The binder covered a surface formed by a β-strand, its flanking loops and neighbouring helices on a ribosomal protein eL8/eL30/eS12/Gadd45 domain-containing protein from Bacillota. All structures were modelled, and every binding effect is a prediction rather than a measurement.

Target sequence: MINQTTKILQLLGLIRRAGQLVTGEGDVIKAMQQQQTRLVFLAADAGAATQKKFRDKANTYQVTLCEDFTRLELSQALGQSRSSVAITQAGFTKKLLQLLEQTN

Starting binder, a 121-residue nanobody: QVQLVESGGGVVQPGRSLRLSCAASGFTLSRYNIGWYRQAPGKQRELVARIITIIDDTNYADSVKGRFTISRDNSKNTMYLQMNSLKPEDTAVYYCAAPSFHYRRNRKEHWGQGTQVTVSS

Structure prediction before any mutation:
Amino acid sequence: MINQTTKILQLLGLIRRAGQLVTGEGDVIKAMQQQQTRLVFLAADAGAATQKKFRDKANTYQVTLCEDFTRLELSQALGQSRSSVAITQAGFTKKLLQLLEQTN
Amino acid sequence: QVQLVESGGGVVQPGRSLRLSCAASGFTLSRYNIGWYRQAPGKQRELVARIITIIDDTNYADSVKGRFTISRDNSKNTMYLQMNSLKPEDTAVYYCAAPSFHYRRNRKEHWGQGTQVTVSS
């Protein structure tokens, strides 16, 4: 049985190949500000200042923030070194949120 | 003072209905994902129904689909679980919960104290 973490990371890879996410701290923050995303991933091991910045922005712009995955996990899923990712397509966002809410 | 308070539990015969309520105080339910969980004796707590608030999407356990309906009234800061066609297998303590929109290892969750639902002949 594939656990939910693996399913989420595999889906991130698919979303990247479909061109339906943005990466890079500046572009991710811009996507939140412009209401182009409802779901952002930030590396669990990001520094405290970066965590606070993303948490504040996510609250301000009503964006769900997921900090469950390390930089290594996100980078491996996406095939590039990445510490933050914004999902820009509603269907993929819905599927990811359903996976994140599944299980305990 | 942050609280979730469940009400509406009780003892009912199979096939009957109950409506559970969960009143929130000290925080605004519309800024959280909200849901109902249940725990039967000797079993692990399981999800029953949830609203993923930011996309306004509902999700139900397979065992309750078509019988249970989650809803909320933001003006009363209250969430509900309408439970129809109750079965003995639905017997459990039912908890409301309001986890944060944000997913992290120390995710903040507000939980109620639970209300007992017993379905027996």
């Amino acid at each position: 049985m594939i656990n939910q973490t693996t399913k989420i990371l595999q889906l991130l890879g698919l979303i990247r190949r479909a061109g339906q996410l943005v990466t890079g701290e500046g572009d991710v923050i811009k996507a939140m500000q412009q209401q182009q995303t409802r779901l952002v991933f930030l590396a669990a091991d990001a520094g405290a200042a970066t965590q606070k910045k993303f948490r504040d922005k996510a609250n301000t712009y009503q964006v769900t923030l997921c900090e469950d995955f390390t930089r290594l996990e996100l980078s491996q899923a996406l095939g590039q070194s990445r510490s933050s990712v914004a999902i820009t397509q509603a269907g993929f966002t819905k599927k990811l949120l359903q996976l994140l809410e599944q299980t305990n | 003072q942050v609280q979730l308070v469940e009400s509406g539990g009780g003892v009912v015969q199979p096939g009957r209905s109950l409506r559970l309520s969960c009143a929130a105080s000290g925080f605004t339910l519309s800024r959280y994902n909200i849901g109902w969980y249940r725990q039967a004796p000797g079993k692990q707590r399981e999800l029953v129904a949830r609203i993923i608030t930011i996309i306004d999407d509902t999700n139900y356990a397979d065992s309750v689909k078509g019988r249970f309906t989650i809803s909320r009234d933001n003006s009363k800061n209250t969430m509900y679980l309408q439970m129809n066609s109750l079965k003995p297998e639905d017997t459990a303590v039912y908890y409301c919960a309001a986890p944060s929109f944000h997913y992290r290892r120390n995710r903040k969750e507000h939980w109620g104290q639970g209300t007992q639902v017993t379905v027996s002949s």

Residues were numbered sequentially along each chain, not by an antibody scheme. Each variant was made by swapping binder residues in the best design so far, termed the incumbent.

## Variant 1: position 55

Ile55 in CDR2, which rested against target Lys94 and Leu97, was swapped to Trp. Judged against the starting design, this conferred greatly diminished predicted binding. No reliable pose emerged, possibly because the indole was too bulky for this helical surface.

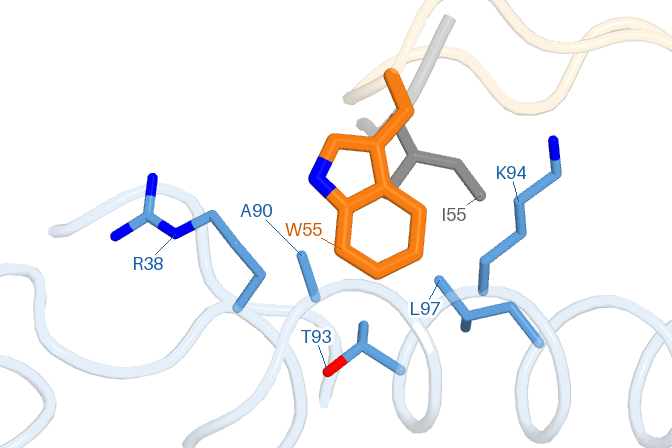
Ile55 to Trp is overlaid on the incumbent's pose, with the old side chain gray, the new one orange and target residues, including Lys94 and Leu97, blue. These views use one predicted model apiece and draw its polar contacts as dashes; the text goes by what most predictions agree on, which may be fewer bonds.

## Variant 2: positions 55 and 101

Ile55 to Leu was paired with Phe101 to Leu in CDR3, where the ring had grazed target Gln62, Thr64 and Leu65. The pair seemed to hurt predicted binding severely. The binder could not be placed confidently, and neither swap could be blamed individually.

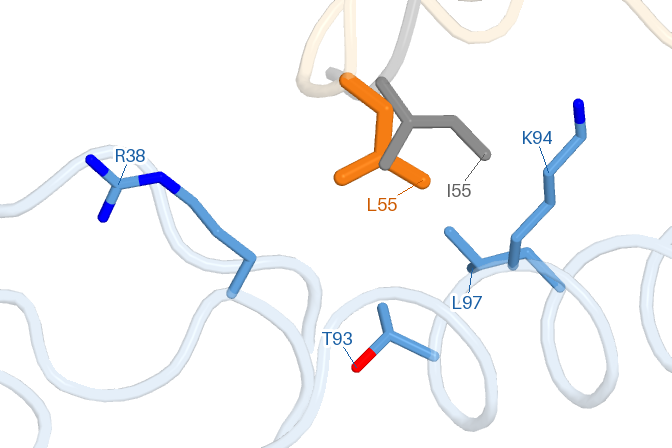
Ile55 to Leu is shown with target Arg38, Lys94 and Leu97.

## Variant 3: positions 57 and 103

Asp57 to Tyr accompanied Tyr103 to Lys. Asp57 had hydrogen-bonded to target Gln98, while Tyr103 lay against target Thr64, Cys66, Leu97, Leu100 and Glu101. The predicted effect was strongly detrimental, and the pose was uncertain. Losing the aromatic packing was a plausible cause, although the swaps were confounded.

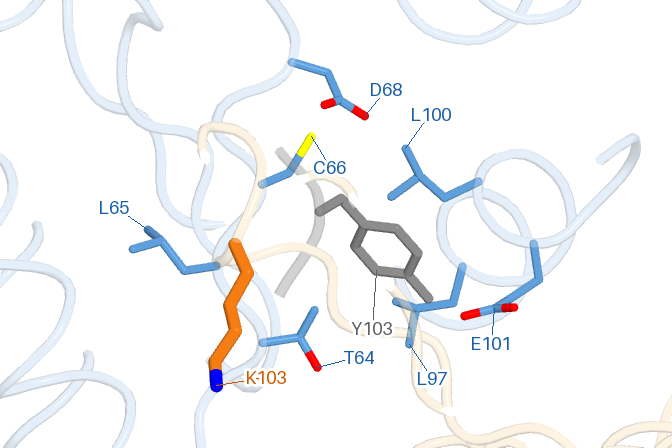
Tyr103 to Lys is overlaid on the incumbent's pose among target Thr64, Cys66, Leu100 and Glu101.

## Variant 4: position 105

Arg105, which only brushed target Asp68, was swapped to Gln. Relative to the incumbent, this conferred much weaker computed binding. No dependable complex was obtained, a result that so slight a contact did not explain.

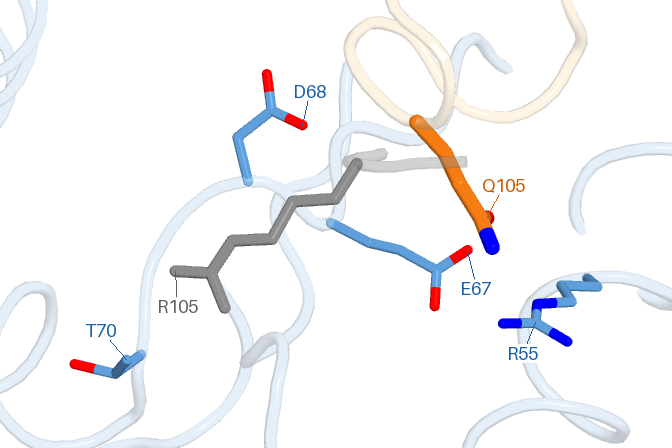
Arg105 to Gln is shown with target Glu67 and Asp68.

## Variant 5: position 104

Arg104 was swapped to Leu. It had lain against target Glu67 and the like-charged Arg55, with its backbone hydrogen-bonded to target Asp68. The change appeared to hurt modelled binding badly, leaving no settled pose. Any relief of repulsion may have been outweighed by losing a positive charge near two acidic residues.

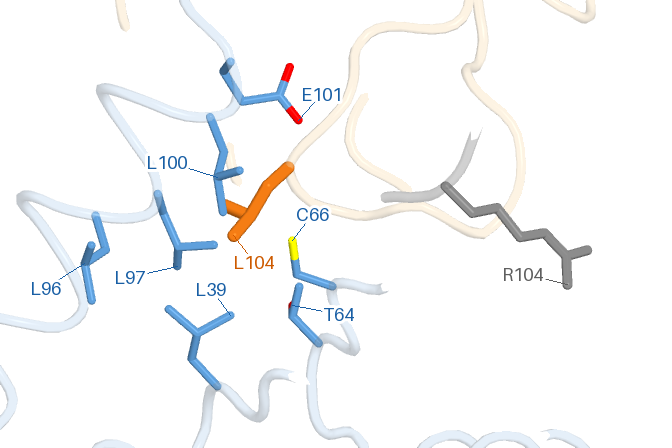
Arg104 to Leu is overlaid on the incumbent's pose, with target Cys66, Leu97 and Leu100 drawn.

## Variant 6: position 101

Phe101 to Tyr added a hydroxyl to the ring that skimmed target Gln62, Thr64 and Leu65. The effect on predicted binding was highly detrimental. The complex was poorly defined, perhaps because this position had no room for a longer side chain.

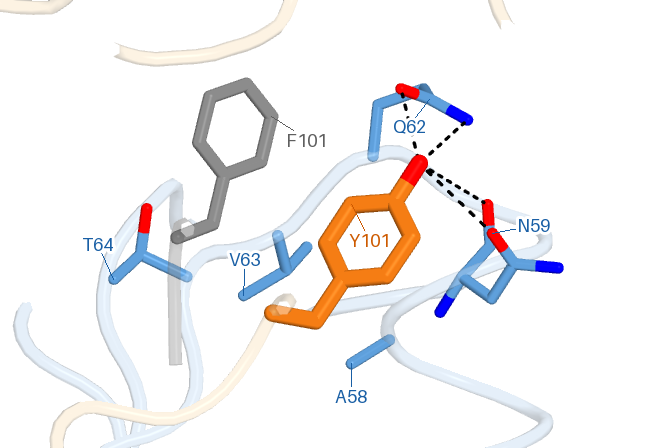
Phe101 to Tyr is shown with target Gln62, Val63 and Thr64.

## Variant 7: position 103

Tyr103 was swapped to Asp. Besides packing between strand and helix, it had hydrogen-bonded to target Glu101 and paired its backbone with target Leu65 and Glu67. Against the incumbent, the swap conferred sharply diminished predicted binding. No credible pose remained; aspartate probably left the nonpolar surface unfilled while bringing negative charge towards target Glu101.

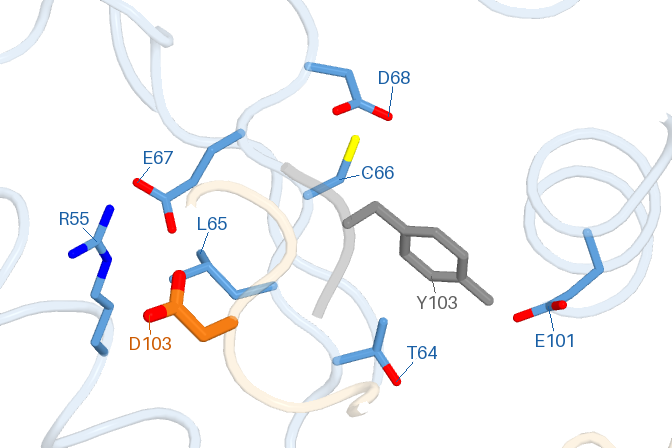
Tyr103 to Asp is overlaid on the incumbent's pose beside target Leu65, Glu67 and Glu101.

## Variant 8: position 104

Arg104 to Phe replaced the side chain lying against target Arg55 and Glu67 with an aromatic ring. This seemed to hurt computed binding greatly, and the binder's placement was uncertain. Together with the leucine result, it suggested that hydrophobic bulk could not replace arginine on this charged patch.

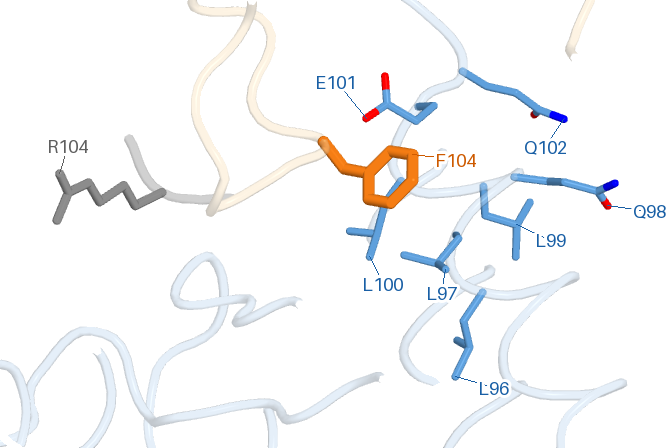
Arg104 to Phe is overlaid on the incumbent's pose, with target Leu97, Leu100 and Glu101 drawn.

## Variant 9: position 57

Asp57 to Ala removed the carboxylate that hydrogen-bonded to target Gln98. The predicted effect was detrimental, though less so than for the preceding swaps. No pose was trustworthy; alanine presumably offered nothing in place of the lost bond.

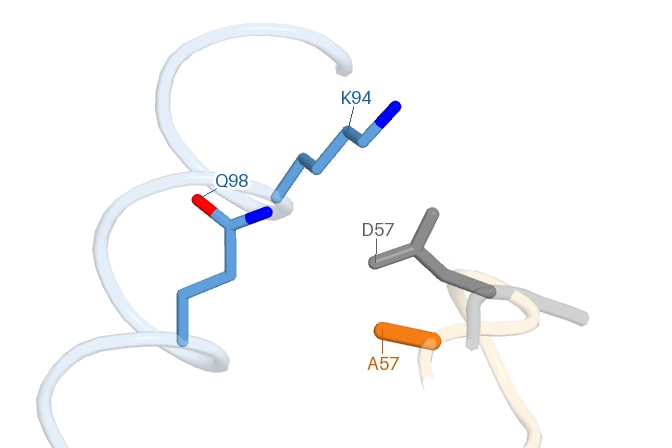
Asp57 to Ala is shown with target Lys94 and Gln98.

## Variant 10: positions 57 and 102

Asp57 to Trp, opposite target Gln98, was combined with His102 to Ala. His102 had touched target Leu65 and hydrogen-bonded to its backbone. The pair conferred essentially no change in predicted binding, so the starting design remained the incumbent.

Trp57 lay against target Gln98 and Glu101, and Ile54 reached target Leu97. However, Ala102 scarcely met the strand, and binder Asn33 and Arg107 lost their bonds to target Glu101. New packing may have offset the polar losses.

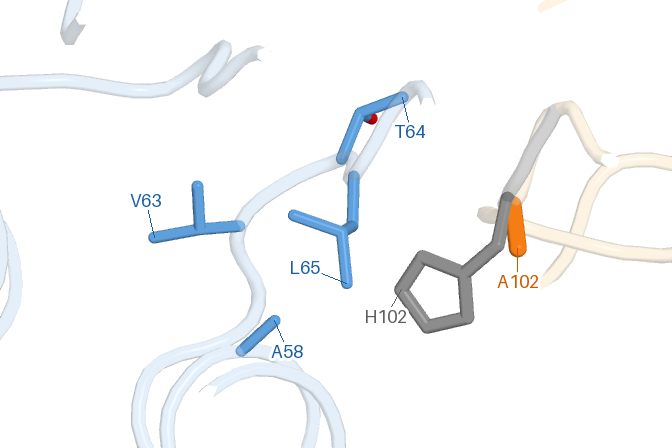
His102 to Ala is shown with target Val63, Thr64 and Leu65.

## Variant 11: positions 99 and 102

Pro99, which had no steady target contact, was swapped to Arg, and His102, the partner of target Leu65, to Asn. The change seemed to help predicted binding greatly, and both swaps were carried forward.

Asn102 kept the hydrogen bond to the strand backbone, while Arg99 only brushed target Glu101 and Asn104. Binder Arg50 lost its salt bridge to target Glu101, and Tyr103 its packing against target Leu97. These contacts did not explain the gain, and neither swap could be credited alone.

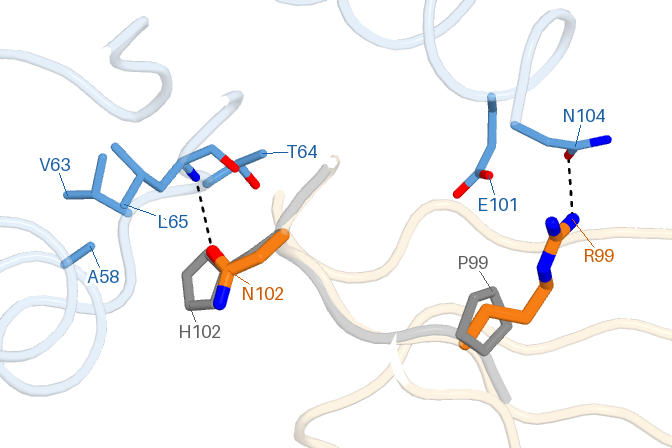
His102 to Asn and Pro99 to Arg are shown with target Leu65, Glu101 and Asn104.

## Variant 12: positions 33 and 104

Asn33 to His was paired with Arg104 to Leu. Asn33 in CDR1 had hydrogen-bonded to target Glu101, and Arg104 now formed a salt bridge with target Glu67. The computed effect was severely detrimental, with no reliable pose. Since the leucine swap had been damaging alone, the histidine's contribution remained unknown.

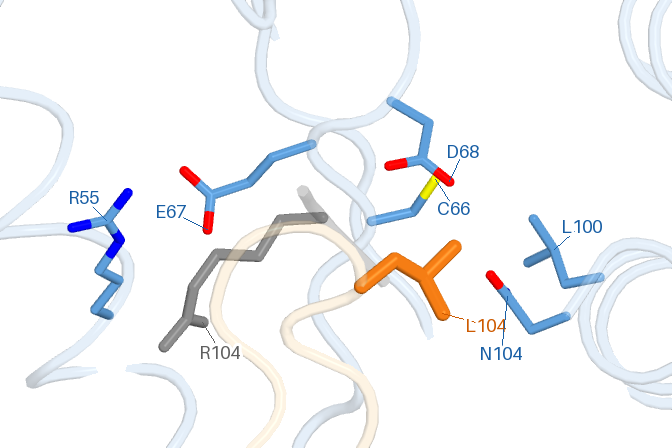
Arg104 to Leu is shown with target Arg55, Glu67 and Asp68.

## Variant 13: position 107

Arg107, which formed a salt bridge with target Glu101, was swapped to Ser. Compared with the incumbent, this conferred far weaker predicted binding. Ser107 made no lasting contact, and binder Ile52 lost its packing against target Gln98. A short, neutral side chain apparently could not replace the charge pair.

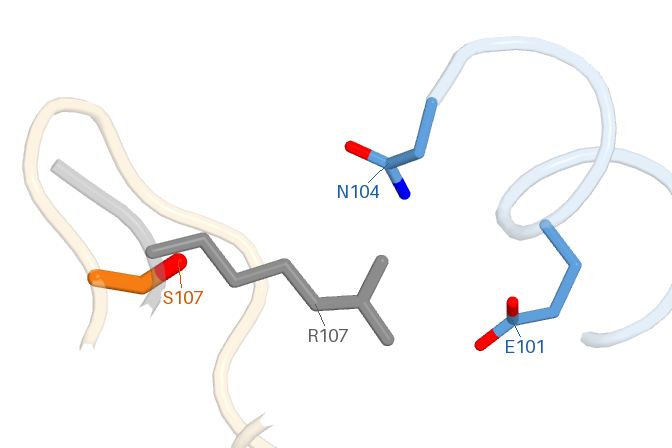
Arg107 to Ser is shown with target Glu101 and Asn104.

## Variant 14: position 54

Ile54 in CDR2, which leaned on target Arg38, Gln62 and Val63, was swapped to Gln. The change appeared to help modelled binding, and this variant became the incumbent.

Gln54 hydrogen-bonded to the backbones of target Gln62 and Thr64 and to the latter's side chain, while its own backbone bonded to target Arg38. Binder Phe101 and Asn102 gained hydrogen bonds to target Leu65 and Glu67 respectively, although Arg104 lost its salt bridge. The amide probably satisfied polar groups that isoleucine could only cover.

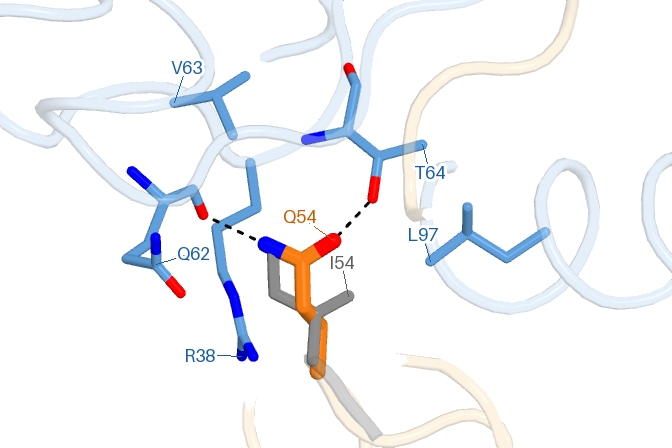
Ile54 to Gln is shown with target Arg38, Gln62 and Thr64.

## Variant 15: position 31

Arg31 in CDR1, hydrogen-bonded to target Asn59, was swapped to Gly. The effect on predicted binding was detrimental. Gly31 made no persistent contact, and the new hydrogen bonds of binder Phe101 and Asn102 disappeared, although the Arg104 salt bridge returned. The missing side chain or glycine's flexibility may have loosened the fit.

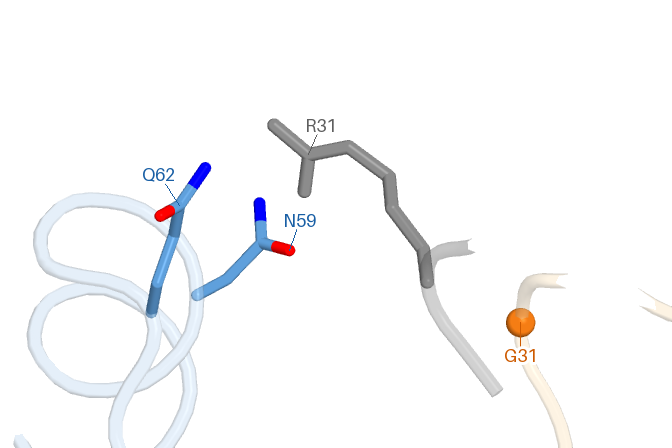
Arg31 to Gly is shown with target Asn59 and Gln62.

## Variant 16: position 101

Phe101, now resting on target Thr64 and paired through its backbone with target Leu65, was swapped to Ala. Judged against the incumbent, this conferred improved predicted binding and was retained.

Ala101 hardly touched target Thr64, and Asn102 lost its bond to target Glu67. However, Gln54 gained packing against target Arg38 and Leu97 and a hydrogen bond to the former's backbone. Removing the ring may have let CDR2 settle closer.

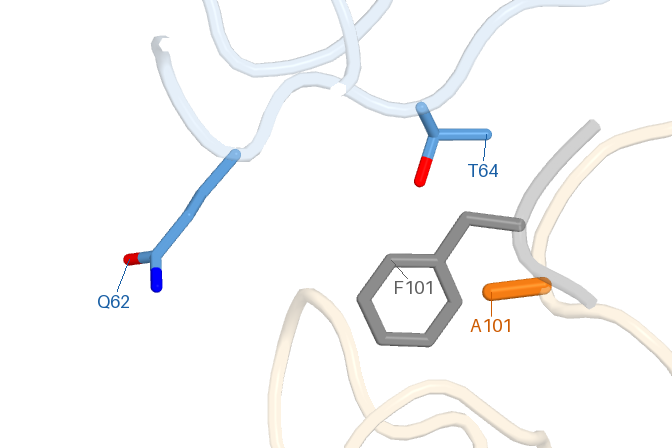
Phe101 to Ala is shown with target Gln62 and Thr64.

## Variant 17: position 55

Ile55 to Val shortened the side chain resting on target Lys94 and Leu97. The change seemed to do essentially nothing to predicted binding and was not kept. Val55 preserved both contacts, while binder Asp57 exchanged its salt bridge to target Lys94 for packing. A smaller β-branched residue apparently sufficed.

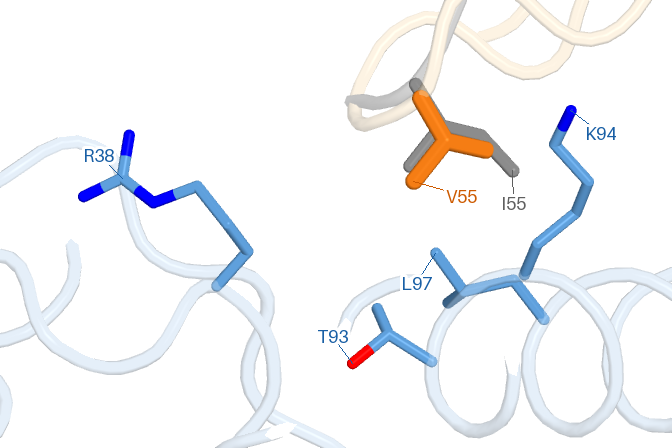
Ile55 to Val is shown with target Lys94 and Leu97.

## Requirements of the target surface

The best design was variant 16, which carried Ile54 to Gln, Pro99 to Arg, Phe101 to Ala and His102 to Asn. It had a confidently modelled interface and was predicted to bind far better than the starting nanobody.

Final sequence: QVQLVESGGGVVQPGRSLRLSCAASGFTLSRYNIGWYRQAPGKQRELVARIITQIDDTNYADSVKGRFTISRDNSKNTMYLQMNSLKPEDTAVYYCAARSANYRRNRKEHWGQGTQVTVSS

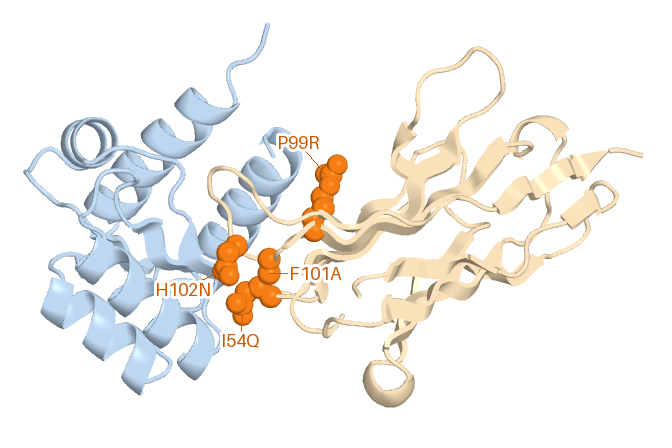
The final complex is shown with the target pale blue, the binder pale orange and the changed side chains as orange spheres.

The predictions favored a binder that anchored Tyr103 between the target's strand and helix, with Arg104 and Arg107 facing target Glu67 and Glu101. Along the strand, they favored a hydrogen-bonding glutamine at binder position 54 and a small residue at 101; Asn102 and Arg99 were supported only as a pair. The helix was suited by a compact β-branched residue at binder position 55 and a side chain at 57 able to reach target Gln98.

The predictions argued against enlarging binder positions 55 or 101, placing a charge at 103, or making 104 hydrophobic. They also favored keeping the arginines at 31, 105 and 107, even where, as at 105, the modelled contact was marginal.